# Redesigning a minibinder against an archaeal protein kinase

The target is a serine/threonine protein kinase from a Candidatus Woesearchaeota archaeon.

Target sequence: MAKKLELGEVIGKGKRGVVRGCTFDGKKCAVKVPNVKSDAICRISNESYWLKRLNEYGIGPEFVYADSDVLVMEFLDGIHLVDYLKVEKDDEKIRKVFKKILKECRIMDKLKVNKLEMHRITKNAIVVGTNVVLIDFERCKRVLVPKNVTQFFQFLIKRGFVSSSKVLKDLRKYKEDTSEMNFKVLEKFV

Starting binder sequence: ELREFILEFFEMLVGFFEHFFEIVQKAPRNGKRVSESSIKPFLNQFEEFLEEALEVFRRLLRKERR

This is the structural model for those sequences.
């Protein structure tokens, strides 16, 4: 029933579409609308597929509705990670955010799914209060050699949150063998 | 190692099959058909997966021959 979706203001723009605030069945939501290109519609389908699966593990904004034209999901009333890092000065709050992201990267690694661009997560996560939510699953794909944890550590190293010289050996071990033991070693750096 | 690779490979094939059905259900239709351009990015991902799988398989075969 098309009358259940009422579009609001643009809240984000990407290469493949626009994210708007909306009302769906009387509830405040976010909606992703693809650009008119046919490959943008396929990316909405890919994002819808992965969001539903990852929601089973508490990852991403809650899935609400999808069809060939739109993806409706939870509205996240927060700020992008990049903006959060500019204003938050409490190291413990920042570490809490990073620990949650790392745990979710581990889950995606175990699921053999690459989210992609976890080394550039500044616009791919929204901080809501004390919580963080990963967003933008349109490029998710199945892989035999997952890279989510190692790419997130690349981000942490580049931003100076973890020392490259201290962690590089353990990152190589994890990339060669994504065991729980090798992950637990990495987790201690965050 | 080879047995574990084969099992994982087939498990991931089932995942691709499941994903394909969902894409077909949601792709824009020209009448009742799914257009090639709507599934092409998925097919590219599947091809990339097969290439990755072949590389891993070749690596395992070299390891067995040493």
């Amino acid at each position: 029933m098309a009358k259940k979706l009422e579009l609001g203001e643009v809240i984000g723009k990407g290469k493949r579409g626009v994210v708007r605030g909306c009302t769906f069945d009387g509830k405040k939501c976010a909606v992703k609308v693809p650009n008119v290109k046919s490959d943008a519609i396929c990316r909405i389908s890919n994002e819808s597929y992965w969001l539903k699966r990852l929601n089973e593990y508490g990852i991403g904004p809650e899935f609400v509705y999808a069809d060939s034209d739109v993806l409706v999901m939870e509205f996240l009333d927060g700020i992008h990670l990049v903006d959060y890092l500019k204003v938050e000065k409490d190291d413990e709050k920042i570490r809490k955010v990073f620990k949650k992201i790392l745990k979710e990267c581990r889950i995606m690694d175990k699921l053999k799914v690459n989210k992609l661009e976890m080394h550039r997560i500044t616009k791919n996560a929204i901080v809501v209060g004390t919580n963080v939510v990963l967003i933008d699953f349109e490029r998710c794909k199945r892989v035999l050699v997952p890279k989510n944890v190692t790419q997130f550590f690349q981000f942490l190293i580049k931003r100076g949150f973890v020392s490259s010289s201290k962690v590089l050996k353990d990152l190589r071990k994890y990339k060669e063998d994504t065991s729980e033991m090798n992950f637990k070693v990495l987790e201690k750096f965050v | 190692e080879l047995r574990e690779f084969i099992l994982e490979f087939f498990e991931m094939l089932v995942g691709f099959f499941e994903h394909f059905f969902e894409i077909v259900q949601k792709a824009p239709r020209n009448g009742k058909r799914v257009s090639e351009s709507s599934i092409k990015p998925f097919l590219n991902q599947f091809e990339e997966f097969l290439e990755e799988a072949l590389e891993v398989f070749r690596r395992l075969l070299r390891k067995e021959r040493r």

All structures and binding effects here are computed rather than measured, so they may be mistaken.

Round 1. The starting design is the current lead, and the changes are Glu22Ser/Gln45Ile/Ala53Ser. Glu22, in the binder's first helix, lies against target Tyr49 and forms a salt bridge with Lys52. In the second helix, Gln45 rests on target Lys141 and Ala53 grazes target Leu144. Compared with the current lead, this binder shows a large loss of predicted affinity. It has no reliable bound position, so its contacts cannot be read. Serine may be too small to cover Tyr49, but any of the three changes could be responsible.

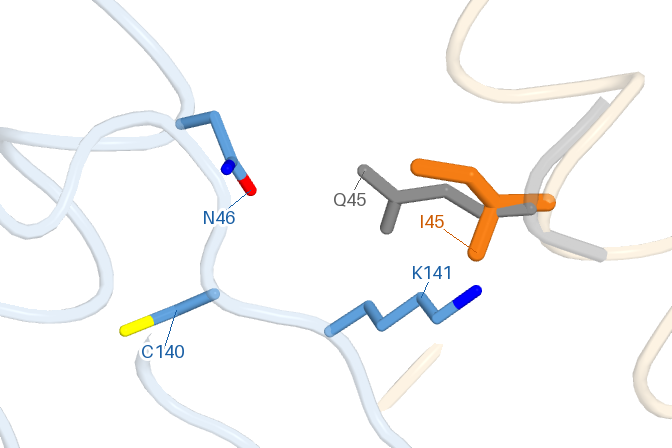
Gln45Ile beside target Asn46, Cys140 and Lys141, with the old side chain in gray, the new one in orange and the target's residues in blue. Only one of the repeated predictions is pictured each time, with dashes for its possible hydrogen bonds; only those that persist from model to model count as bonds in the text.

Round 2. Glu48Asp shortens a second-helix side chain that pairs with the positive charge of target Lys141. Predicted affinity is roughly retained, and the current lead stays. Aspartate makes the same salt bridge, which suggests that the flexible lysine can reach an acid of either length.

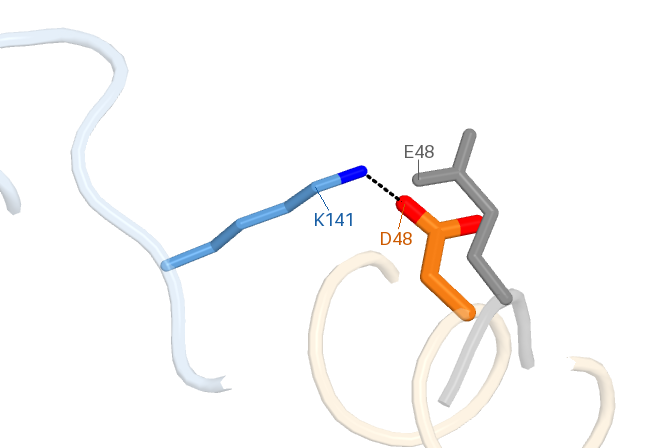
Glu48Asp next to target Lys141.

Round 3. Lys26Asp/Phe49Val/Glu52Asp involves both helices. Binder Lys26 sits near the like charge of target Lys52, and Phe49 leans on target Leu144. Binder Glu52 lies along target Val143 and Leu144 and hydrogen-bonds to the backbone of Leu144 and Val145. Were the binder to take on these changes, the expected result would be a loss of binding, so they are dropped. The variant cannot be placed with confidence. Shorter side chains at 49 and 52 may fall short of the Leu144 loop, outweighing any relief of repulsion at 26.

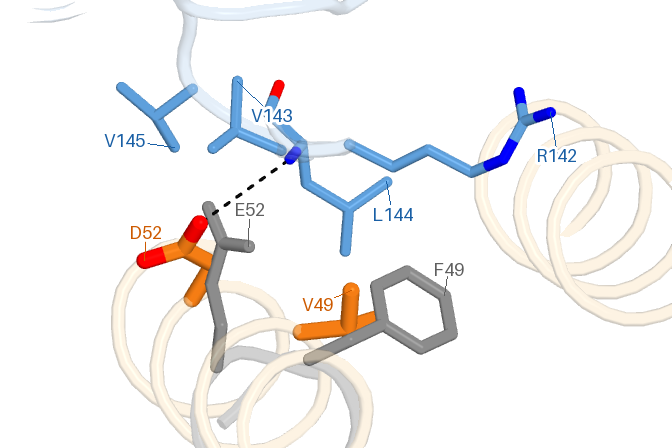
Glu52Asp and Phe49Val along target Arg142, Val143, Leu144 and Val145.

Round 4. The changes are Glu8Asp/Phe16Leu/Phe49His. In the first helix, Glu8 forms a salt bridge with target Lys112 and Phe16 lies against target Arg142, while Glu8 and Phe49 both touch target Leu144. Given these changes, modelled binding drops sharply, and the current lead stands. No dependable complex emerges. Replacing both phenylalanines plausibly weakens nonpolar packing on this target loop, though the individual effects cannot be separated.

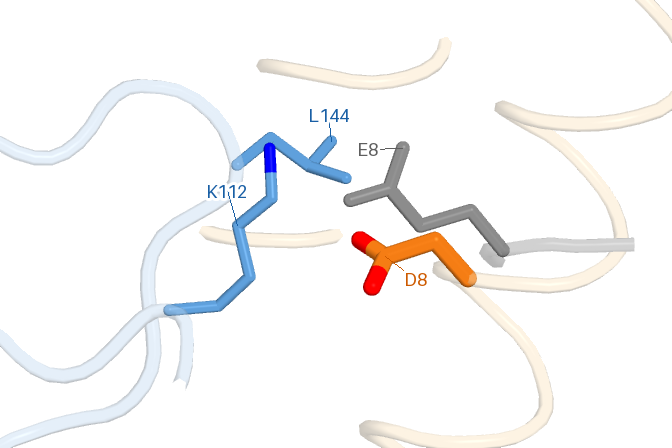
Glu8Asp near target Lys112 and Leu144, with the variant laid onto the earlier design's pose.

Round 5. Met12Asp/Ser37Gly replaces a first-helix methionine nestled among target Lys112, Arg142, Val143 and Leu144, and a second-helix serine that brushes target Ser38. The prediction: a much worse binder, which is set aside. Where it sits on the target is uncertain. Aspartate may pay a price for shedding water beside the nonpolar valine and leucine, and glycine could also loosen the second helix.

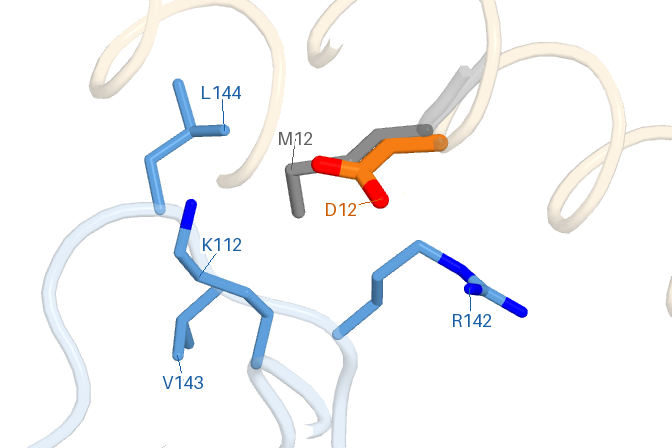
Met12Asp among target Lys112, Arg142, Val143 and Leu144.

Round 6. Glu8Lys/Pro41Ala/Phe49Ile alters the acid paired with target Lys112, a second-helix proline resting on target Cys42, and the ring against target Leu144. Relative to the current lead, the binder carrying them has far lower computed affinity and is not kept. There is no trustworthy pose to inspect. A likely contributor is that lysine at 8 turns attraction to Lys112 into repulsion, although the other two changes may share the blame.

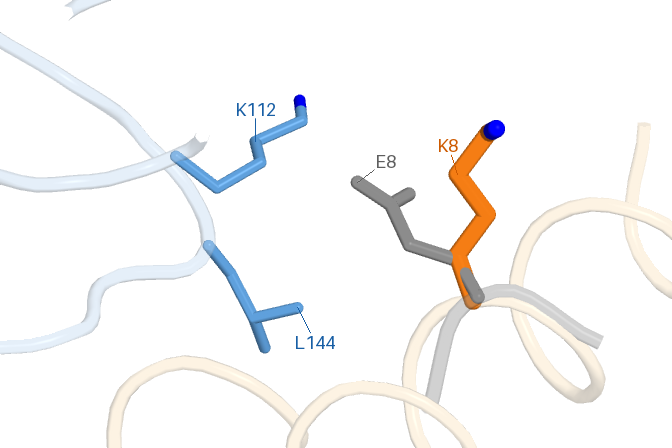
Glu8Lys beside target Lys112 and Leu144.

Round 7. Ile23Val trims a first-helix residue that only skims target Ser45. Affinity is predicted to be about the same, so Ile23 remains. Valine skims the serine just as lightly, and binder Glu8 now also nestles against target Lys112. So marginal a contact at 23 probably has little to lose from a missing carbon.

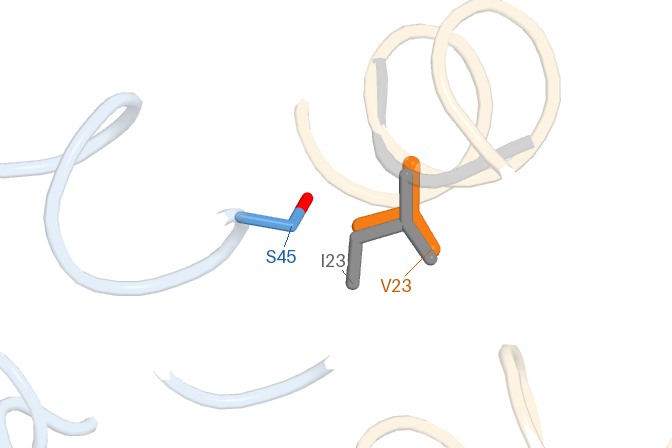
Ile23Val near target Ser45.

Round 8. Gly15Glu/Ile23Tyr/Lys26Gln lies entirely in the first helix. The backbone of Gly15 hydrogen-bonds to target Arg142, Ile23 just reaches target Ser45, and Lys26 is close to target Lys52. Adopting the set would be expected to weaken binding, and the current lead holds. The variant's placement is unresolved. An acid near an arginine sounds attractive, but a side chain at 15 may obstruct the close approach that glycine allows. The bulky tyrosine is another suspect.

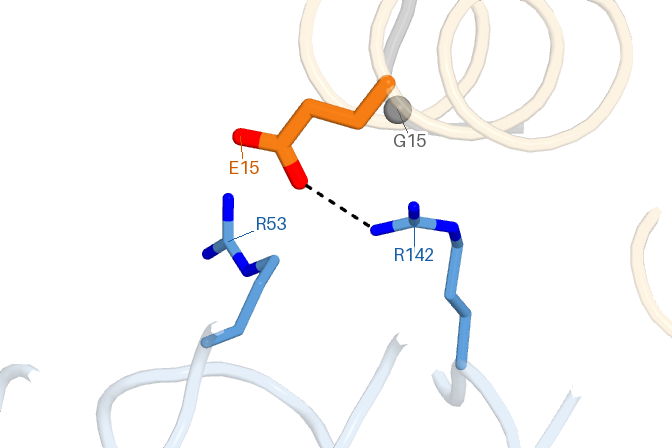
Gly15Glu with target Arg53 and Arg142.

Round 9. Glu18Asp shortens a first-helix acid that has only a glancing contact with target Arg53. With this change, predicted binding rises, and the variant becomes the current lead. Asp18 forms a salt bridge with Arg53 and a hydrogen bond with target Tyr49. As the only change, it earns the credit. The shorter, less flexible side chain probably holds its carboxylate where both partners can reach it.

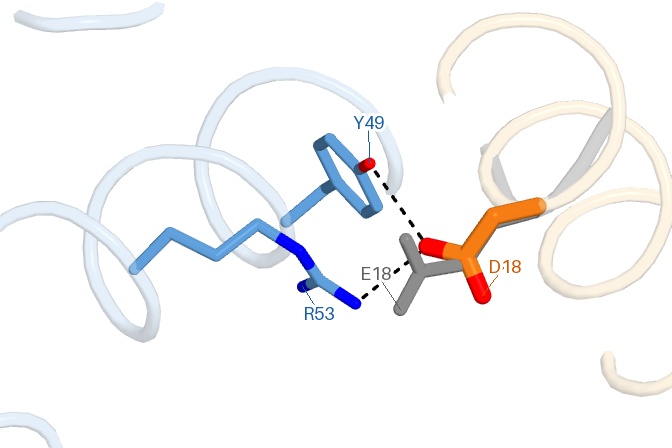
Glu18Asp beside target Tyr49 and Arg53.

Round 10. Lys32Tyr/Phe49Tyr swaps a lysine in the binder's loop, which has no lasting contact with the target, and adds a hydroxyl to the ring on target Leu144. The computed verdict: a worse binder, so neither change is kept. Tyr32 grazes target Ser68. The ring at binder position 49 still meets Leu144, as does binder Phe5 now, but binder Glu8 and Met12 come off it, and Met12 also leaves target Val143. The hydroxyl may be disturbing its neighbours' fit, though it is not tested alone.

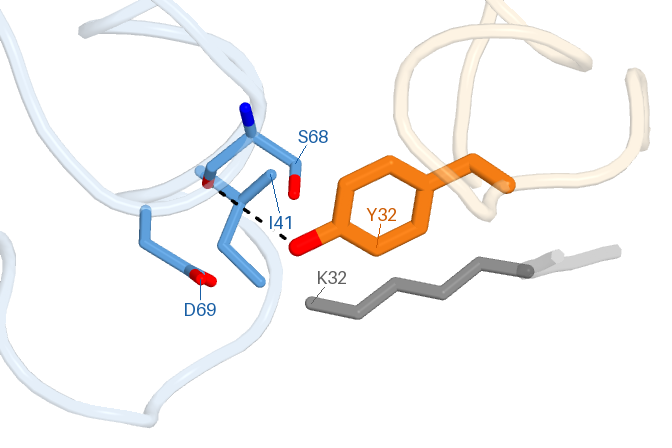
Lys32Tyr with target Ile41, Ser68 and Asp69.

Round 11. Lys32Arg puts a different positive side chain at the same unengaged loop position. Compared with the current lead, this binder shows essentially no change in predicted affinity, and it is not adopted. Arginine finds no steady partner in this model either, which probably explains the result.

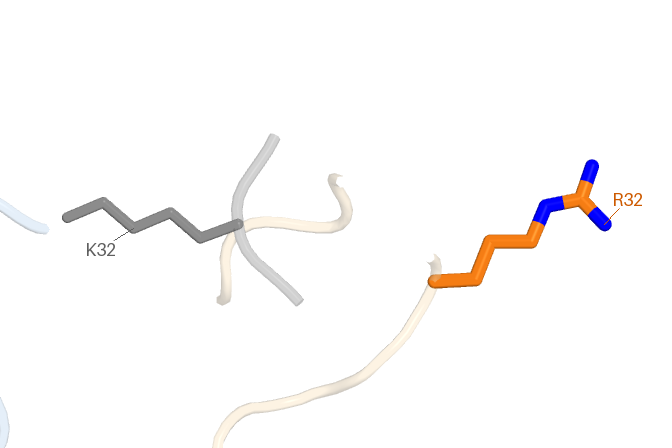
Lys32Arg, with the old binder laid onto the new pose and no target residue close enough to draw.

Round 12. His19Gln replaces a first-helix ring that lies against target Tyr49. Modelled affinity is more or less retained, and the current lead is unchanged. Glutamine keeps that contact and adds a hydrogen bond to target Asn46, while binder Phe5 settles onto target Leu144. The new bond may simply replace one with water, for little net gain.

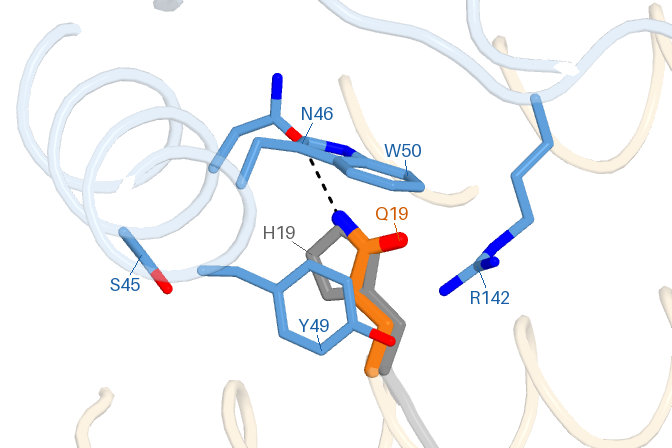
His19Gln among target Ser45, Asn46, Tyr49, Trp50 and Arg142.

Round 13. The changes are Glu22Phe/Asn30Arg/Lys32Arg. Glu22 rests on target Tyr49 and by now forms salt bridges with target Lys52 and Arg53. In the binder's loop, Asn30 brushes target Ser68 and Lys32 has no steady partner. Taking on all three is predicted to improve binding, and they join the current lead. Phe22 gives up the salt bridges and lies across target Ser48 and Tyr49, and binder Lys26 no longer crowds target Lys52. Neither new arginine holds a contact, and Lys32Arg alone makes little difference, so aromatic packing at 22 is a plausible reason, though an unproven one.

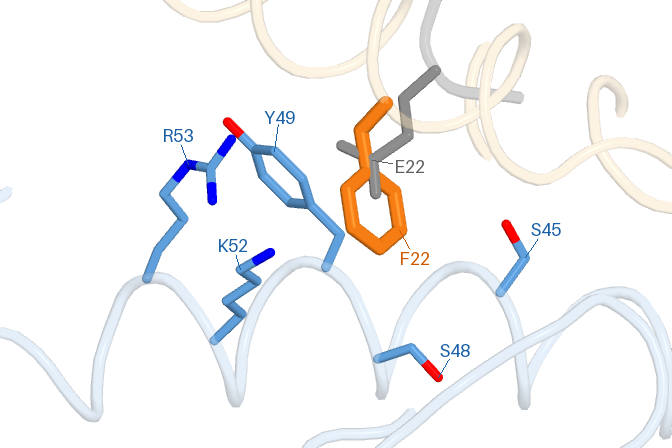
Glu22Phe facing target Ser45, Ser48, Tyr49, Lys52 and Arg53.

Round 14. Gly15Trp/Asp18Trp/His19Met rebuilds the middle of the first helix. There Gly15 bonds through its backbone to target Arg142, Asp18 engages target Tyr49 and Arg53, and His19 leans on that same tyrosine. Given these changes, computed binding falls steeply, and all are discarded. No convincing bound arrangement is found. Two tryptophans may be too bulky for this close-fitting stretch, and the one at 18 cannot replace the aspartate's salt bridge.

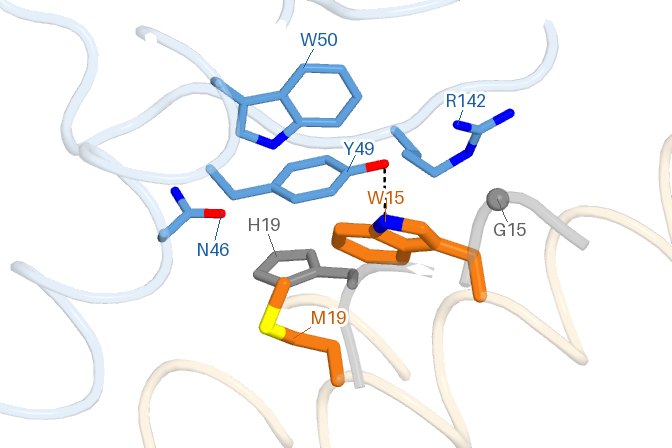
Gly15Trp and His19Met near target Asn46, Tyr49, Trp50 and Arg142.

Round 15. Phe5Gln/Glu8Asp/Phe22Thr also falls in the first helix. Phe5 skims target Leu144, Glu8 touches that leucine and pairs with target Lys112, and Phe22 covers target Ser48 and Tyr49. The prediction: a far worse binder, leaving the current lead in place. Gln5 just reaches Lys112, Asp8 keeps the salt bridge but loses Leu144, and Thr22 holds only Tyr49. Since the charge pair survives, reduced packing is the likelier cause, with each change's share unknown.

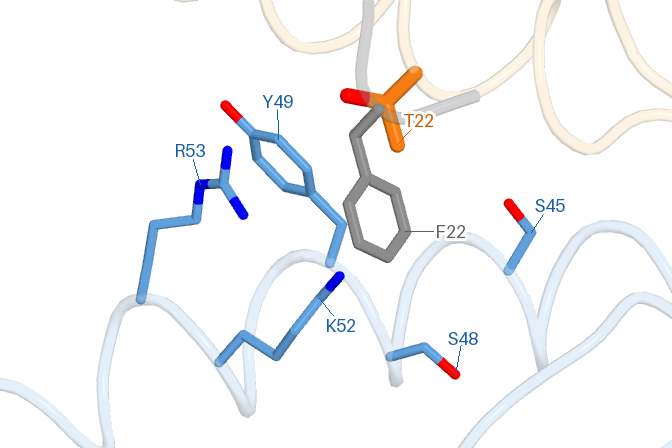
Phe22Thr facing target Ser45, Ser48, Tyr49, Lys52 and Arg53.

Round 16. Phe16Glu/Asp18Trp/Glu48Asp alters the ring on target Arg142, the acid linking target Tyr49 and Arg53, and the acid paired with target Lys141. Against the current lead, this binder shows a large loss of modelled affinity and is dropped. Glu16 stays on Arg142 and adds a salt bridge to it, Asp48 keeps its own, and Trp18 makes no stable contact. Elsewhere, binder His19 gains target Asn46 and Trp50, and binder Phe5 replaces Glu8 on target Leu144. Glu48Asp alone is about neutral, so the cost probably comes from losing Asp18, Phe16 or both, despite the new contacts.

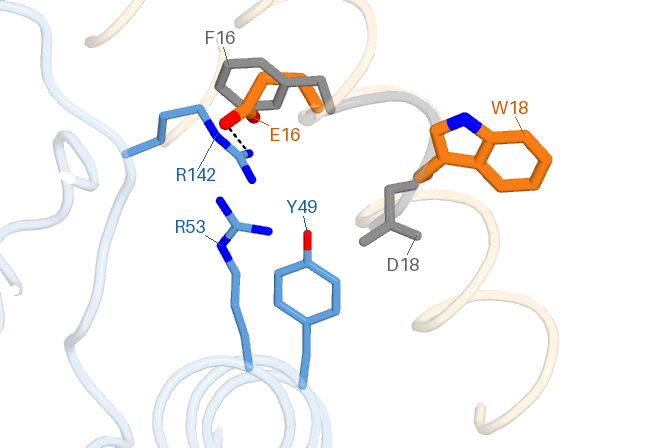
Phe16Glu and Asp18Trp with target Tyr49, Arg53 and Arg142.

Round 17. Pro41Phe/Glu55Arg sits in the second helix, where Pro41 rests on target Cys42 and Glu55 has no regular target contact. The expected result of adopting the pair is an improvement in binding, and both are carried forward. Phe41 keeps Cys42 and extends to target Arg43 and Asn46, while Arg55 stays unengaged. The ring probably covers surface that proline cannot reach, and removing proline may steady the helix. A longer-range charge effect from Arg55 cannot be excluded.

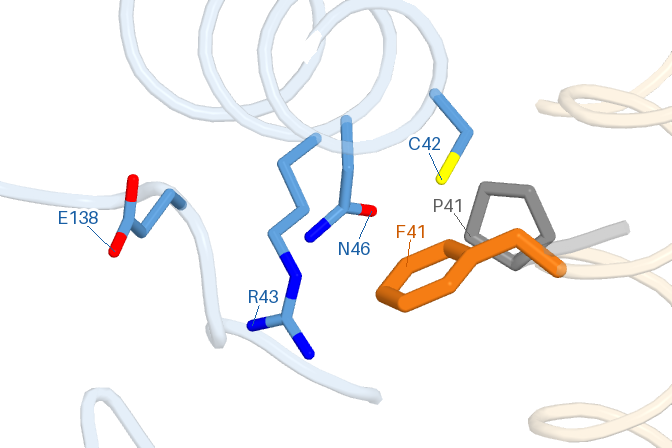
Pro41Phe beside target Cys42, Arg43, Asn46 and Glu138.

Round 18. The changes are Met12Gly/His19Gln/Lys26Phe, all in the first helix. Met12 sits among target Lys112, Arg142, Val143 and Leu144, His19 leans on target Tyr49, and Lys26 now only grazes target Ala66 and Ser68. With this set, predicted binding rises, and the variant becomes the current lead. Phe26 spreads over target Ser45, Ser48, Ala66, Asp67 and Ser68. Gln19 keeps Tyr49 and hydrogen-bonds to target Asn46 and Arg142. Gly12 hardly reaches Arg142, but binder Phe49 gains target Val143. His19Gln alone is about neutral in an earlier design, so the new ring may be what outweighs the lost methionine contacts, though no variant isolates it.

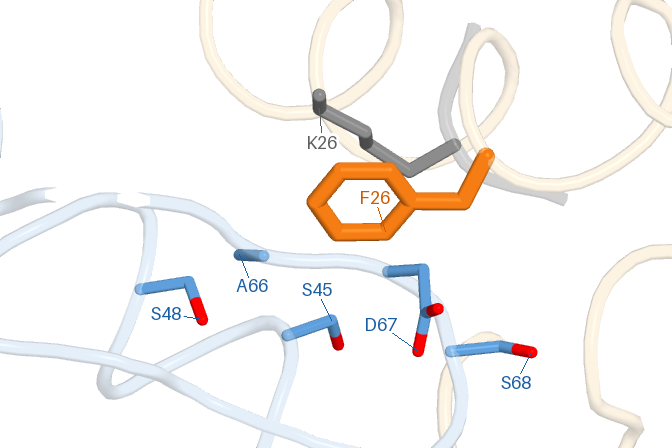
Lys26Phe against target Ser45, Ser48, Ala66, Asp67 and Ser68.

The best design overall is the one from round 18, which carries Met12Gly/Glu18Asp/His19Gln/Glu22Phe/Lys26Phe/Asn30Arg/Lys32Arg/Pro41Phe/Glu55Arg. It is predicted to bind far better than the start, and its interface is modelled with confidence.

Final binder sequence: ELREFILEFFEGLVGFFDQFFFIVQFAPRRGRRVSESSIKFFLNQFEEFLEEALRVFRRLLRKERR

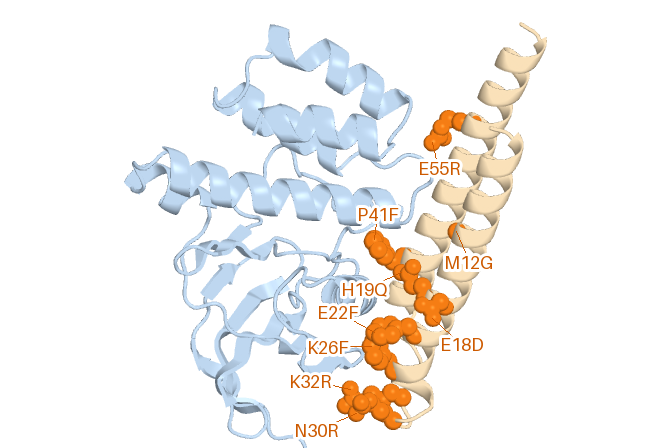
The whole final complex, with the target in pale blue, the binder in pale orange and the side chains that differ from the start as orange spheres.

The predictions favor aromatic side chains on and around the target helix that runs through Ser45 and Tyr49. In the final model, binder Phe22 covers target Ser48 and Tyr49, Phe26 spans from that helix to target Ala66, Asp67 and Ser68, and Phe41 meets target Ile41, Arg43 and Asn46. Each ring arrives with other changes, so the evidence lies in the repeated pattern. The clearest single preference is a short acid at binder position 18, which keeps its hydrogen bond to target Tyr49, although its salt bridge to Arg53 is absent from the final model. Nearby polar links run from binder Gln19 to target Asn46 and Arg142, from Arg32 to target Asp69, from Ser37 to the backbone of target Cys42, and from binder Ser38 to target Ser45.

Around the target loop from Cys140 to Val145, the predictions favor keeping most of the starting residues. Binder Gly15 and Phe16 hold target Arg142, while Gln45 and an acid of either length at 48 meet target Lys141. Binder Phe49 and Glu52 cover target Val143 and Leu144, with the glutamate bonding to the loop's backbone, and binder Glu8 pairs with target Lys112.

What to avoid is less certain, because it comes from combined changes. The predictions disfavor designs with a positive charge at binder position 8, an acid at 12 (where glycine is tolerated), large side chains at 15 or 18, small polar ones at 22, or replacements for Phe16 and Phe49.